# Editing an antibody Fv against ExbD

The target is the biopolymer transporter ExbD from Gammaproteobacteria. All structures and binding outcomes here come from computational prediction, not measurement.

Target sequence: PATPQPRPEKPIFLSVKTDKSLYLGEEKVAREQIGQVLDARTKGKKDTTIFFQADKGVDYGDLMDVMNTLRGAGYLKVGLVGLETVGKK

Starting Fv: VH: EVKLVESGGGLVKPGGSLKLSCAASGFTFSDYWMSWVRQTPEKRLEWVATIGKDGKRQYSLDSVKGRFTFFRDNARNTLYLQMSSLRSEDTAMYFCSRLEPFIPGAYWGQGTLVTVSS VL: DVLMTQTPLSLPVGLGDQASISCRSSQSLSDTISKLFFEWYLQKPGQSPKLLIYKASNRASGVPDRFSGSGSGTDFTLKISRVEAEDLGVYYCFQVYNYRFTFGGGTKLEIK

In silico complex, binder last:
Amino acid sequence: PATPQPRPEKPIFLSVKTDKSLYLGEEKVAREQIGQVLDARTKGKKDTTIFFQADKGVDYGDLMDVMNTLRGAGYLKVGLVGLETVGKK
Amino acid sequence: EVKLVESGGGLVKPGGSLKLSCAASGFTFSDYWMSWVRQTPEKRLEWVATIGKDGKRQYSLDSVKGRFTFFRDNARNTLYLQMSSLRSEDTAMYFCSRLEPFIPGAYWGQGTLVTVSS
Amino acid sequence: DVLMTQTPLSLPVGLGDQASISCRSSQSLSDTISKLFFEWYLQKPGQSPKLLIYKASNRASGVPDRFSGSGSGTDFTLKISRVEAEDLGVYYCFQVYNYRFTFGGGTKLEIK
Repeated sequence: PATPQPRPEKPIFLSVKTDKSLYLGEEKVAREQIGQVLDARTKGKKDTTIFFQADKGVDYGDLMDVMNTLRGAGYLKVGLVGLETVGKK
Repeated sequence: EVKLVESGGGLVKPGGSLKLSCAASGFTFSDYWMSWVRQTPEKRLEWVATIGKDGKRQYSLDSVKGRFTFFRDNARNTLYLQMSSLRSEDTAMYFCSRLEPFIPGAYWGQGTLVTVSS
Repeated sequence: DVLMTQTPLSLPVGLGDQASISCRSSQSLSDTISKLFFEWYLQKPGQSPKLLIYKASNRASGVPDRFSGSGSGTDFTLKISRVEAEDLGVYYCFQVYNYRFTFGGGTKLEIK
């Protein structure tokens, strides 16, 4: 991978923005292309942890859609960034 | 304070109809997905339906499809469950619940009792 | 469909005892995703169910630290290190898969 692209040992972040757009790192991706892009970045290593970030406007449906997409692509290890505060009520 | 109040339960004969309401307050109702969950006399909890913020996306228990209609009125902060073709197995305490993104059943109402008996 | 099997169905304990409740799902999701949407609820007599544990191991607000959750994949456990009278009631495990909710059959915690 070229600099400044993440190397395999660096975290891969999947972000959902307020407007529902999806980013892998700083690259905007269509949801249907997430698996293809992840396969390229991980060289097919499906046990790679994908770190998920979401803006405050993300709801239950957005979350479930993204999680189902990752599961369908075979990426089952997901780290949740900043989501500890969601459970503190 | 988040508050969910179910109403409209009662005694009804098999084949009958009943409309349940869930009045919501203390939060912006239109920002949240909502669910119906029921508890049978045997104390089993059973999910009935989940409905998206604008009412268009819906998911439900297979056994109620075609008999129960789920809708919401965001202007009145109220969730509805229209039941028809009721069966004895629909007897239950019906709860509504507000869904959080990462805590799907965080808030529950107190329930309204539906009894289907001849 | 995902089936959640809870054991035991009834759990008599003495006050101050440790209690352990198991929940097994019929379908393995991911380790992480299964935890993300796995919860434990307590229903005290005359009340609606209340959240105890979310994301398999995180205590909800106000839940004492004597409650702990663990597990992943298909096998999840709730432990109470020292049972108190206020802990009595029926415990339910819960999981979401593909927008659908599945509850365990319940475990009644009671004084022997």

H: and L: mark the binder's heavy and light chains, and unprefixed residues belong to the target. Numbering runs sequentially along each chain rather than following an antibody scheme.

The starting design straddles the target helix running from Tyr60 to Arg71. The heavy chain meets Asp59, Tyr60 and Asp65 and reaches toward Leu63 and Leu83. The light chain covers Met64, Met67, Asn68 and the neighbouring strand around Val78. This design is the first reference, the running best on which edits are made.

## 1. H:K53P + L:T32V + L:Y54K

H:Lys53 forms a salt bridge with Asp59 but lies near the like-charged Lys20. L:Thr32 hydrogen-bonds to the Val78 backbone, and L:Tyr54 grazes Glu84 and Lys88.

Following these edits, predicted binding is about unchanged, and the reference stays. H:Pro53 gives up the bridge, L:Val32 bonds backbone to backbone with Leu76, and L:Lys54 makes no lasting contact. Relief from Lys20 repulsion may offset the lost bridge.

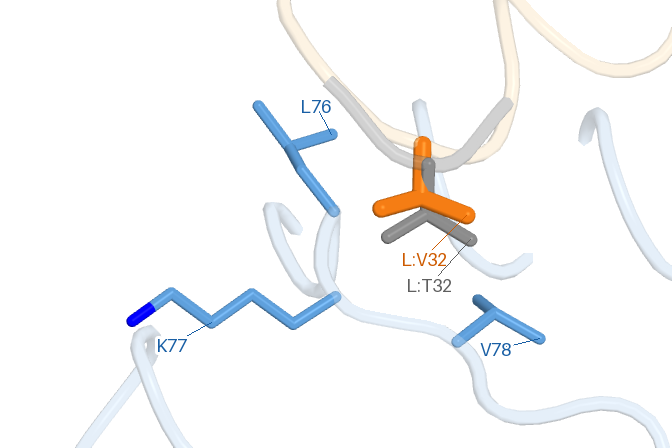
L:T32V beside Leu76, Lys77 and Val78, with the old side chain gray, the new one orange and target residues blue. In every panel, a dashed line is a polar contact in that particular model; the text follows the consensus of the predictions, so the two can differ.

## 2. H:K53R + H:P101F + L:S30V

H:Lys53 and H:Pro101 both rest on Asp59, while L:Ser30 hydrogen-bonds to the Leu76 backbone.

Relative to the reference, this design is predicted to bind worse and is dropped. H:Arg53 keeps the salt bridge, but L:Val30 cannot keep the hydrogen bond. H:Phe101 lies against Leu83, Glu84 and Lys88 in a shifted pose that costs packing on Tyr60, Leu63 and Met67. The bulky ring may force that shift.

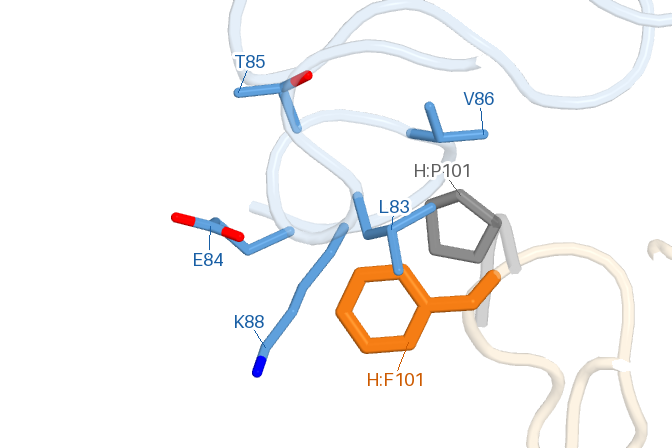
H:P101F near Leu83, Glu84 and Lys88, with the old binder laid onto the new pose.

## 3. L:L36S + L:Y54P

L:Leu36 packs against Met67 and Leu80, and the framework residue L:Tyr54 only brushes the target.

Owing to this pair, the modelled complex weakens sharply, and the reference stands. No reliable pose emerges. Serine would leave a hydrophobic patch uncovered, and proline could distort the framework.

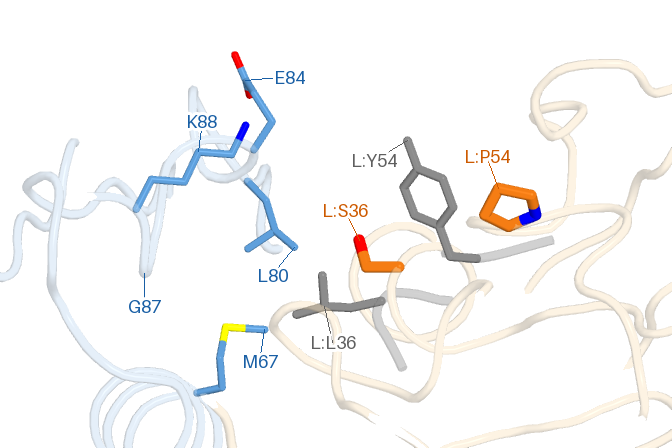
L:L36S + L:Y54P with Met67, Leu80, Glu84 and Lys88.

## 4. H:F102W + L:F37M + L:K55Y

H:Phe102 sits against Phe52, Leu63 and Leu83, and L:Phe37 against Leu63, Met64 and Met67. L:Lys55 skims Leu80, Leu83 and Glu84.

Following these edits, predicted binding is severely impaired, and they are discarded. The binder cannot be placed with confidence. Both phenylalanines converge on Leu63, so enlarging one and making the other flexible may spoil a shared fit.

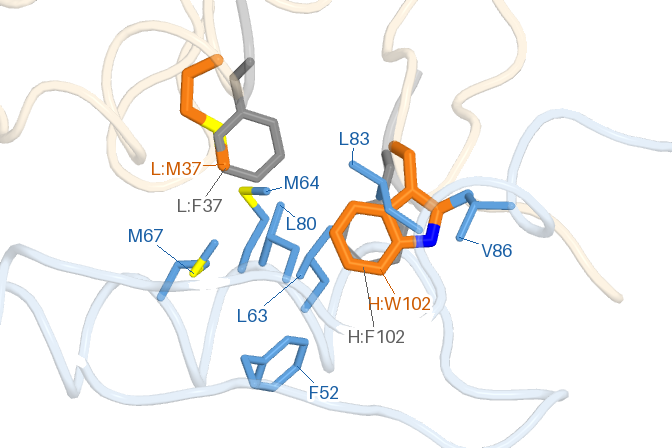
H:F102W + L:F37M around Phe52, Leu63, Met64 and Met67.

## 5. L:N98R + L:Y99F

L:Asn98 hydrogen-bonds to Asn68. L:Tyr99 lies on Met64 and hydrogen-bonds to Asp65.

Relative to the reference, this design is predicted to bind better, and it becomes the new reference. Both hydrogen bonds disappear, and L:Arg98 makes only glancing contact. However, L:Phe99 now covers Tyr60, Gly61 and Met64, and H:Pro101 reaches Val58. Closer nonpolar packing plausibly outweighs the lost bonds, though neither edit is tested alone.

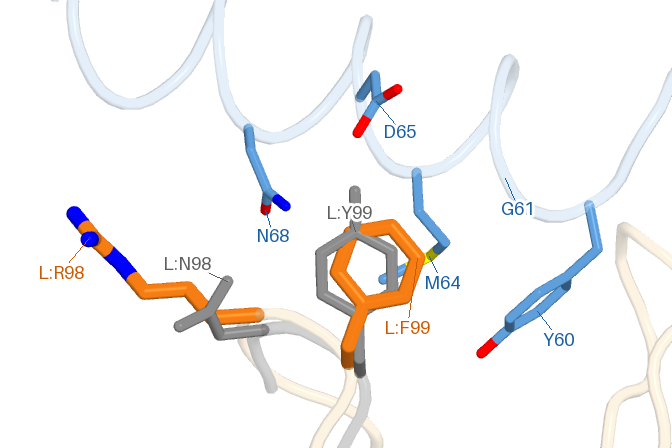
L:N98R + L:Y99F beside Tyr60, Gly61, Met64, Asp65 and Asn68.

## 6. H:W33K + H:F102K + L:L36F

H:Trp33 hydrogen-bonds to Asp59 and covers Tyr60 and Gly61. H:Phe102 contacts Phe52, Leu63 and Leu80, and L:Leu36 contacts Met67 and Leu80.

Owing to these edits, the predicted complex weakens greatly, and none is kept. There is no dependable pose. Two packed rings give way to lysines, and burying a charge among leucines is likely costly.

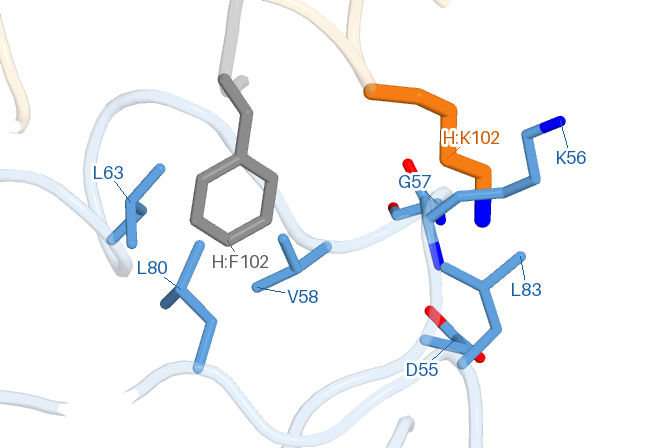
H:F102K near Leu63, Leu80 and Leu83, laid onto the earlier pose.

## 7. H:R57H + L:I33F + L:F99L

H:Arg57 forms a salt bridge with Asp65. L:Ile33 nestles among Arg71, Leu76 and Val78, while L:Phe99 covers Tyr60, Gly61 and Met64.

Following these edits, the model shows heavily impaired binding, so the reference holds. The pose is uncertain. Histidine, shorter and mostly neutral, probably cannot sustain the bridge, and both hydrophobic swaps change shapes that already fit.

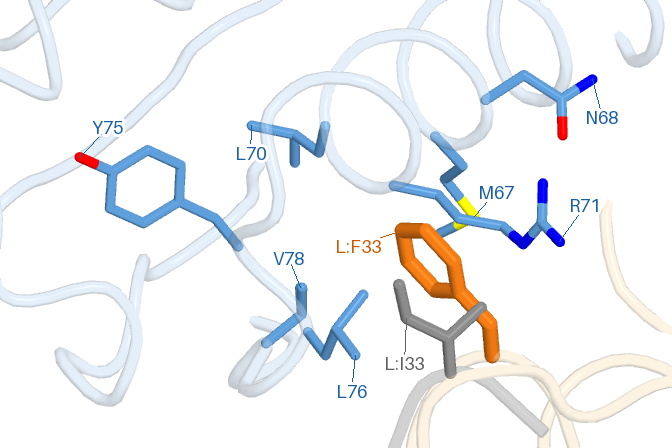
L:I33F among Met67, Arg71, Leu76 and Val78.

## 8. L:L36I + L:F37L + L:F99V

These three residues line the helix and strand, together touching Tyr60, Gly61, Leu63, Met64, Met67 and Leu80.

Relative to the reference, this design is expected to bind far worse and is set aside. No convincing pose forms. Every replacement is hydrophobic, which suggests that size and shape also matter, since two broad rings become smaller side chains.

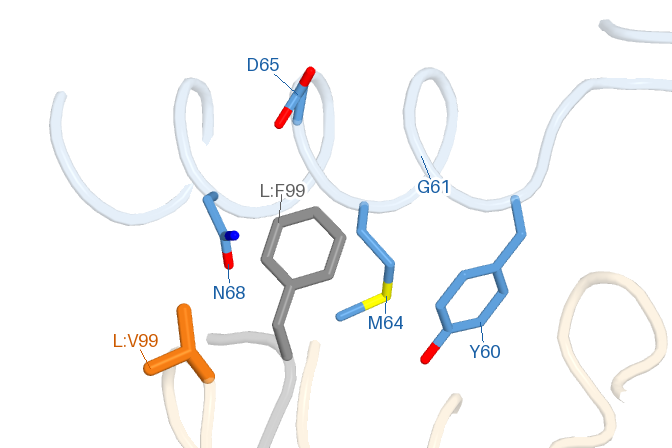
L:F99V near Tyr60, Gly61 and Met64, laid onto the earlier pose.

## 9. H:L99M + L:L36I + L:Y97L

H:Leu99 rests on Tyr60, L:Leu36 on Met67 and Leu80, and L:Tyr97 on Arg71.

Owing to these edits, the computed complex weakens drastically, and the reference remains. Again the placement is unreliable. L:L36I is shared with design 8, so its branching near the backbone is a suspect, as is losing the ring against Arg71.

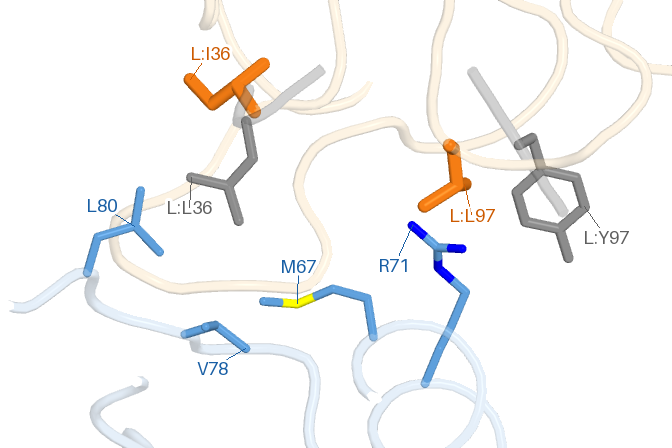
L:Y97L + L:L36I with Met67, Arg71 and Leu80, laid onto the earlier pose.

## 10. H:L99E + H:F102T + L:Y97F

H:Leu99 touches Tyr60, H:Phe102 touches Phe52, Leu63 and Leu80, and L:Tyr97 touches Arg71.

Following these edits, predicted binding is impaired, and they are not retained. H:Glu99 and L:Phe97 keep their predecessors' partners, whereas H:Thr102 reaches only Leu83. An underfilled hydrophobic patch is the likeliest cause.

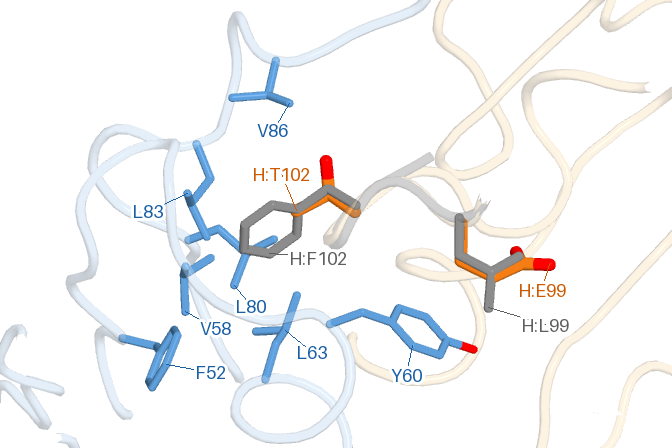
H:F102T + H:L99E near Phe52, Tyr60, Leu63 and Leu83.

## 11. L:I33L + L:F99Y

L:Ile33 packs against Arg71, Leu76 and Val78, and L:Phe99 against Tyr60, Gly61 and Met64.

Relative to the reference, this design is predicted to bind worse and is dropped. L:Leu33 keeps the same neighbours. L:Tyr99 regains its bond to Asp65 but leaves Tyr60 and Gly61. Either that trade or a subtly poorer leucine fit could be responsible.

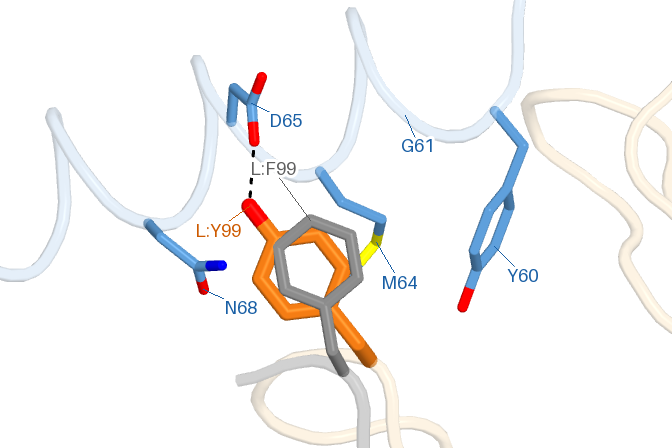
L:F99Y beside Tyr60, Gly61, Met64 and Asp65.

## 12. H:E100V + H:P104T + L:K35S

H:Glu100 grazes Tyr60, H:Pro104 packs against it, and L:Lys35 has no steady partner.

Owing to these edits, the predicted complex strengthens, and this design becomes the reference. The new side chains hardly meet the target, so their contacts do not explain the gain. Nearby, L:Asp31 settles on Leu76 and L:Thr32 gains backbone hydrogen bonds with Leu76 and Val78, although some other packing is lost. The loops may simply sit better.

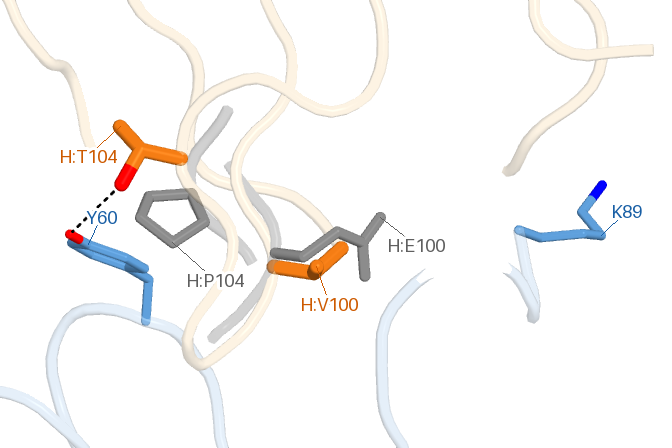
H:E100V + H:P104T with Tyr60 and Lys89.

## 13. H:R57F + L:I33T + L:L36F

H:Arg57 pairs with Asp65, L:Ile33 contacts Arg71, Leu76 and Val78, and L:Leu36 contacts Val78 and Leu80.

Following these edits, modelled binding is greatly impaired, and the reference stays. H:Phe57 finds no stable partner. L:Thr33 hydrogen-bonds to Arg71 but leaves Leu76, and both it and L:Phe36 reach Met67. These additions apparently cannot compensate for the missing salt bridge or the altered hydrophobic fit.

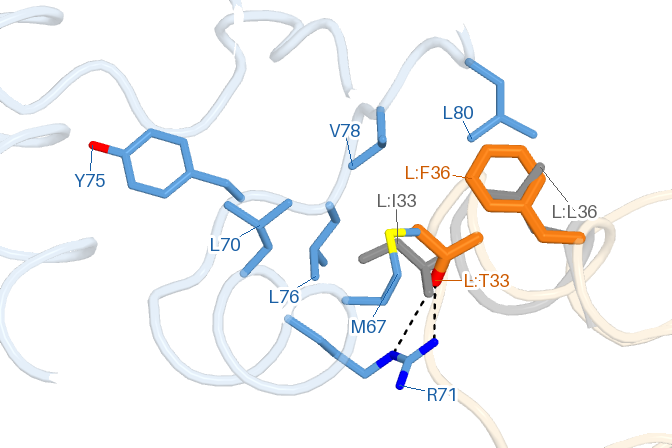
L:I33T + L:L36F among Met67, Arg71, Val78 and Leu80.

## 14. H:R57H + H:F102E + H:I103F

H:Arg57 bridges to Asp65. H:Phe102 lies among Leu63, Met67, Leu80 and Leu83, and H:Ile103 rests on Val86.

Relative to the reference, this design is expected to bind far worse and is discarded. No trustworthy pose results. It likely combines two penalties: a weakened partner for Asp65 and a carboxylate facing nonpolar side chains.

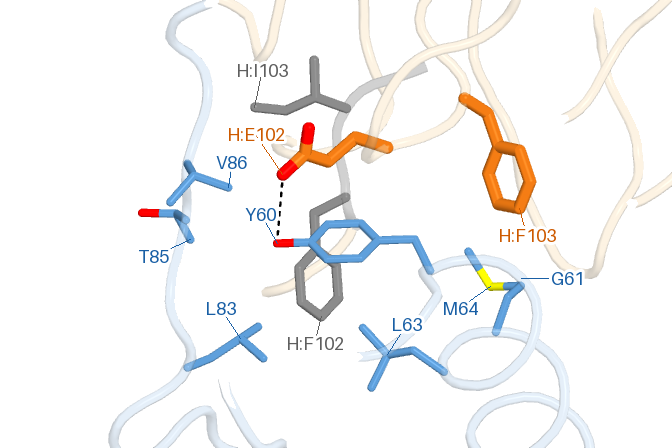
H:F102E + H:I103F near Leu63, Leu83 and Val86.

## 15. H:V100E + L:F99Y

H:Val100 only brushes Tyr60, while L:Phe99 packs against Gly61 and Met64.

Owing to these two reversions, the predicted complex neither gains nor loses appreciably, and the reference is unchanged. H:Glu100 makes faint contacts, and L:Tyr99 hydrogen-bonds to Asp65 and the Gly61 backbone while staying on Met64. Either ring thus seems workable here, and valine at H:100 appears dispensable.

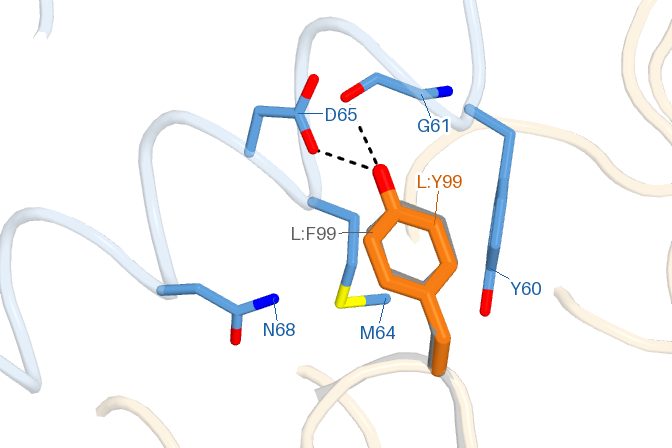
L:F99Y with Gly61, Met64 and Asp65.

## 16. H:R57K + L:S30I + L:R98N

H:Arg57 pairs with Asp65. L:Ser30 grazes Leu76, and L:Arg98 skims Asn68, Arg71 and Gly72.

Following these edits, predicted binding improves, and the design becomes the reference. H:Lys57 preserves the salt bridge, L:Ile30 stays peripheral, and L:Asn98 restores the hydrogen bond to Asn68. H:Pro101 also gains Val58 and Leu63, though H:Ile103 loosens from Val86. The restored bond is a plausible contributor, hinting that design 5 owed more to its phenylalanine than its arginine.

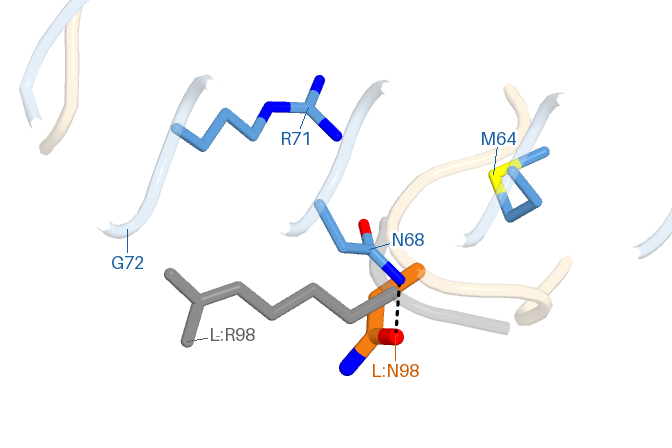
L:R98N beside Met64, Asn68, Arg71 and Gly72.

## 17. H:F102M + H:I103W + L:I30N

H:Phe102 contacts Leu63, Leu80 and Leu83. H:Ile103 and L:Ile30 just reach Val86 and Leu76, respectively.

Relative to the reference, this design is predicted to bind far worse and is dropped. H:Trp103 spreads across Ala54, Val58, Leu63, Leu83 and Val86, while L:Asn30 remains marginal. Meanwhile H:Met102 loses Leu80, H:Leu99 loses Tyr60 and H:Pro101 loses Val58. The large indole may gain its contacts by displacing better-fitting neighbours.

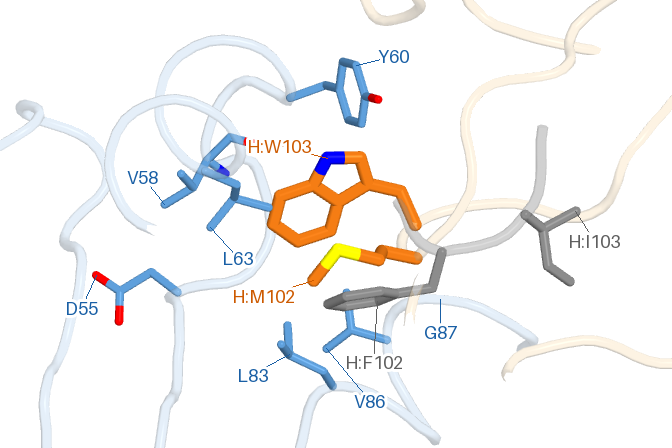
H:I103W + H:F102M near Val58, Leu63, Leu83 and Val86, with the old binder laid onto the new pose.

## The final design

Design 16 is the best overall, with a confidently modelled interface and far better predicted binding than the start. It carries H:R57K + H:E100V + H:P104T + L:S30I + L:K35S + L:Y99F.

Final Fv: VH: EVKLVESGGGLVKPGGSLKLSCAASGFTFSDYWMSWVRQTPEKRLEWVATIGKDGKKQYSLDSVKGRFTFFRDNARNTLYLQMSSLRSEDTAMYFCSRLVPFITGAYWGQGTLVTVSS VL: DVLMTQTPLSLPVGLGDQASISCRSSQSLIDTISSLFFEWYLQKPGQSPKLLIYKASNRASGVPDRFSGSGSGTDFTLKISRVEAEDLGVYYCFQVYNFRFTFGGGTKLEIK

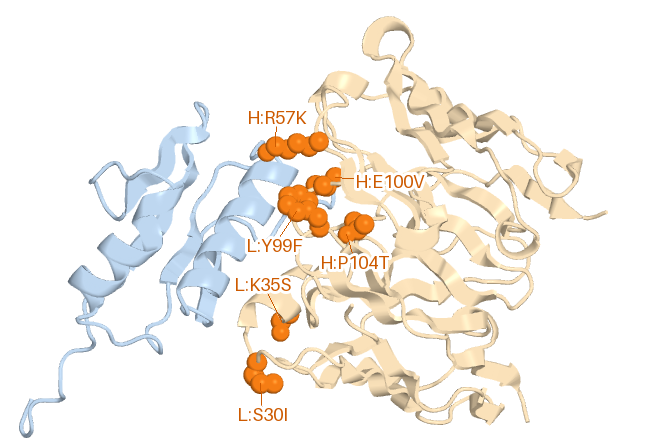
The final complex, with the target pale blue, the binder pale orange and side chains that differ from the start as orange spheres.

## What ExbD wants from a binder

Because every design combines edits, these preferences are inferences. The predictions favor close hydrophobic cover over Leu63, Met64, Met67, Val78, Leu80 and Leu83, supplied by phenylalanines at H:102 and L:37, leucine at L:36 and isoleucine at L:33. They also favor rings at H:33 over Tyr60 and Gly61, at L:97 against Arg71, and at L:99 over Met64, where phenylalanine or tyrosine can serve.

Around that core, the predictions favor lysine or arginine at H:57 for Asp65, asparagine at L:98 for Asn68, and backbone hydrogen bonds from L:32 to Leu76 and Val78. The salt bridge from H:53 to Asp59 seems more negotiable.

They disfavor charged or small side chains at H:102, loss of the positive charge at H:57, and bulky rings at H:101 or H:103. Even conservative swaps in the hydrophobic core deserve caution, since shape appears to matter as much as chemistry.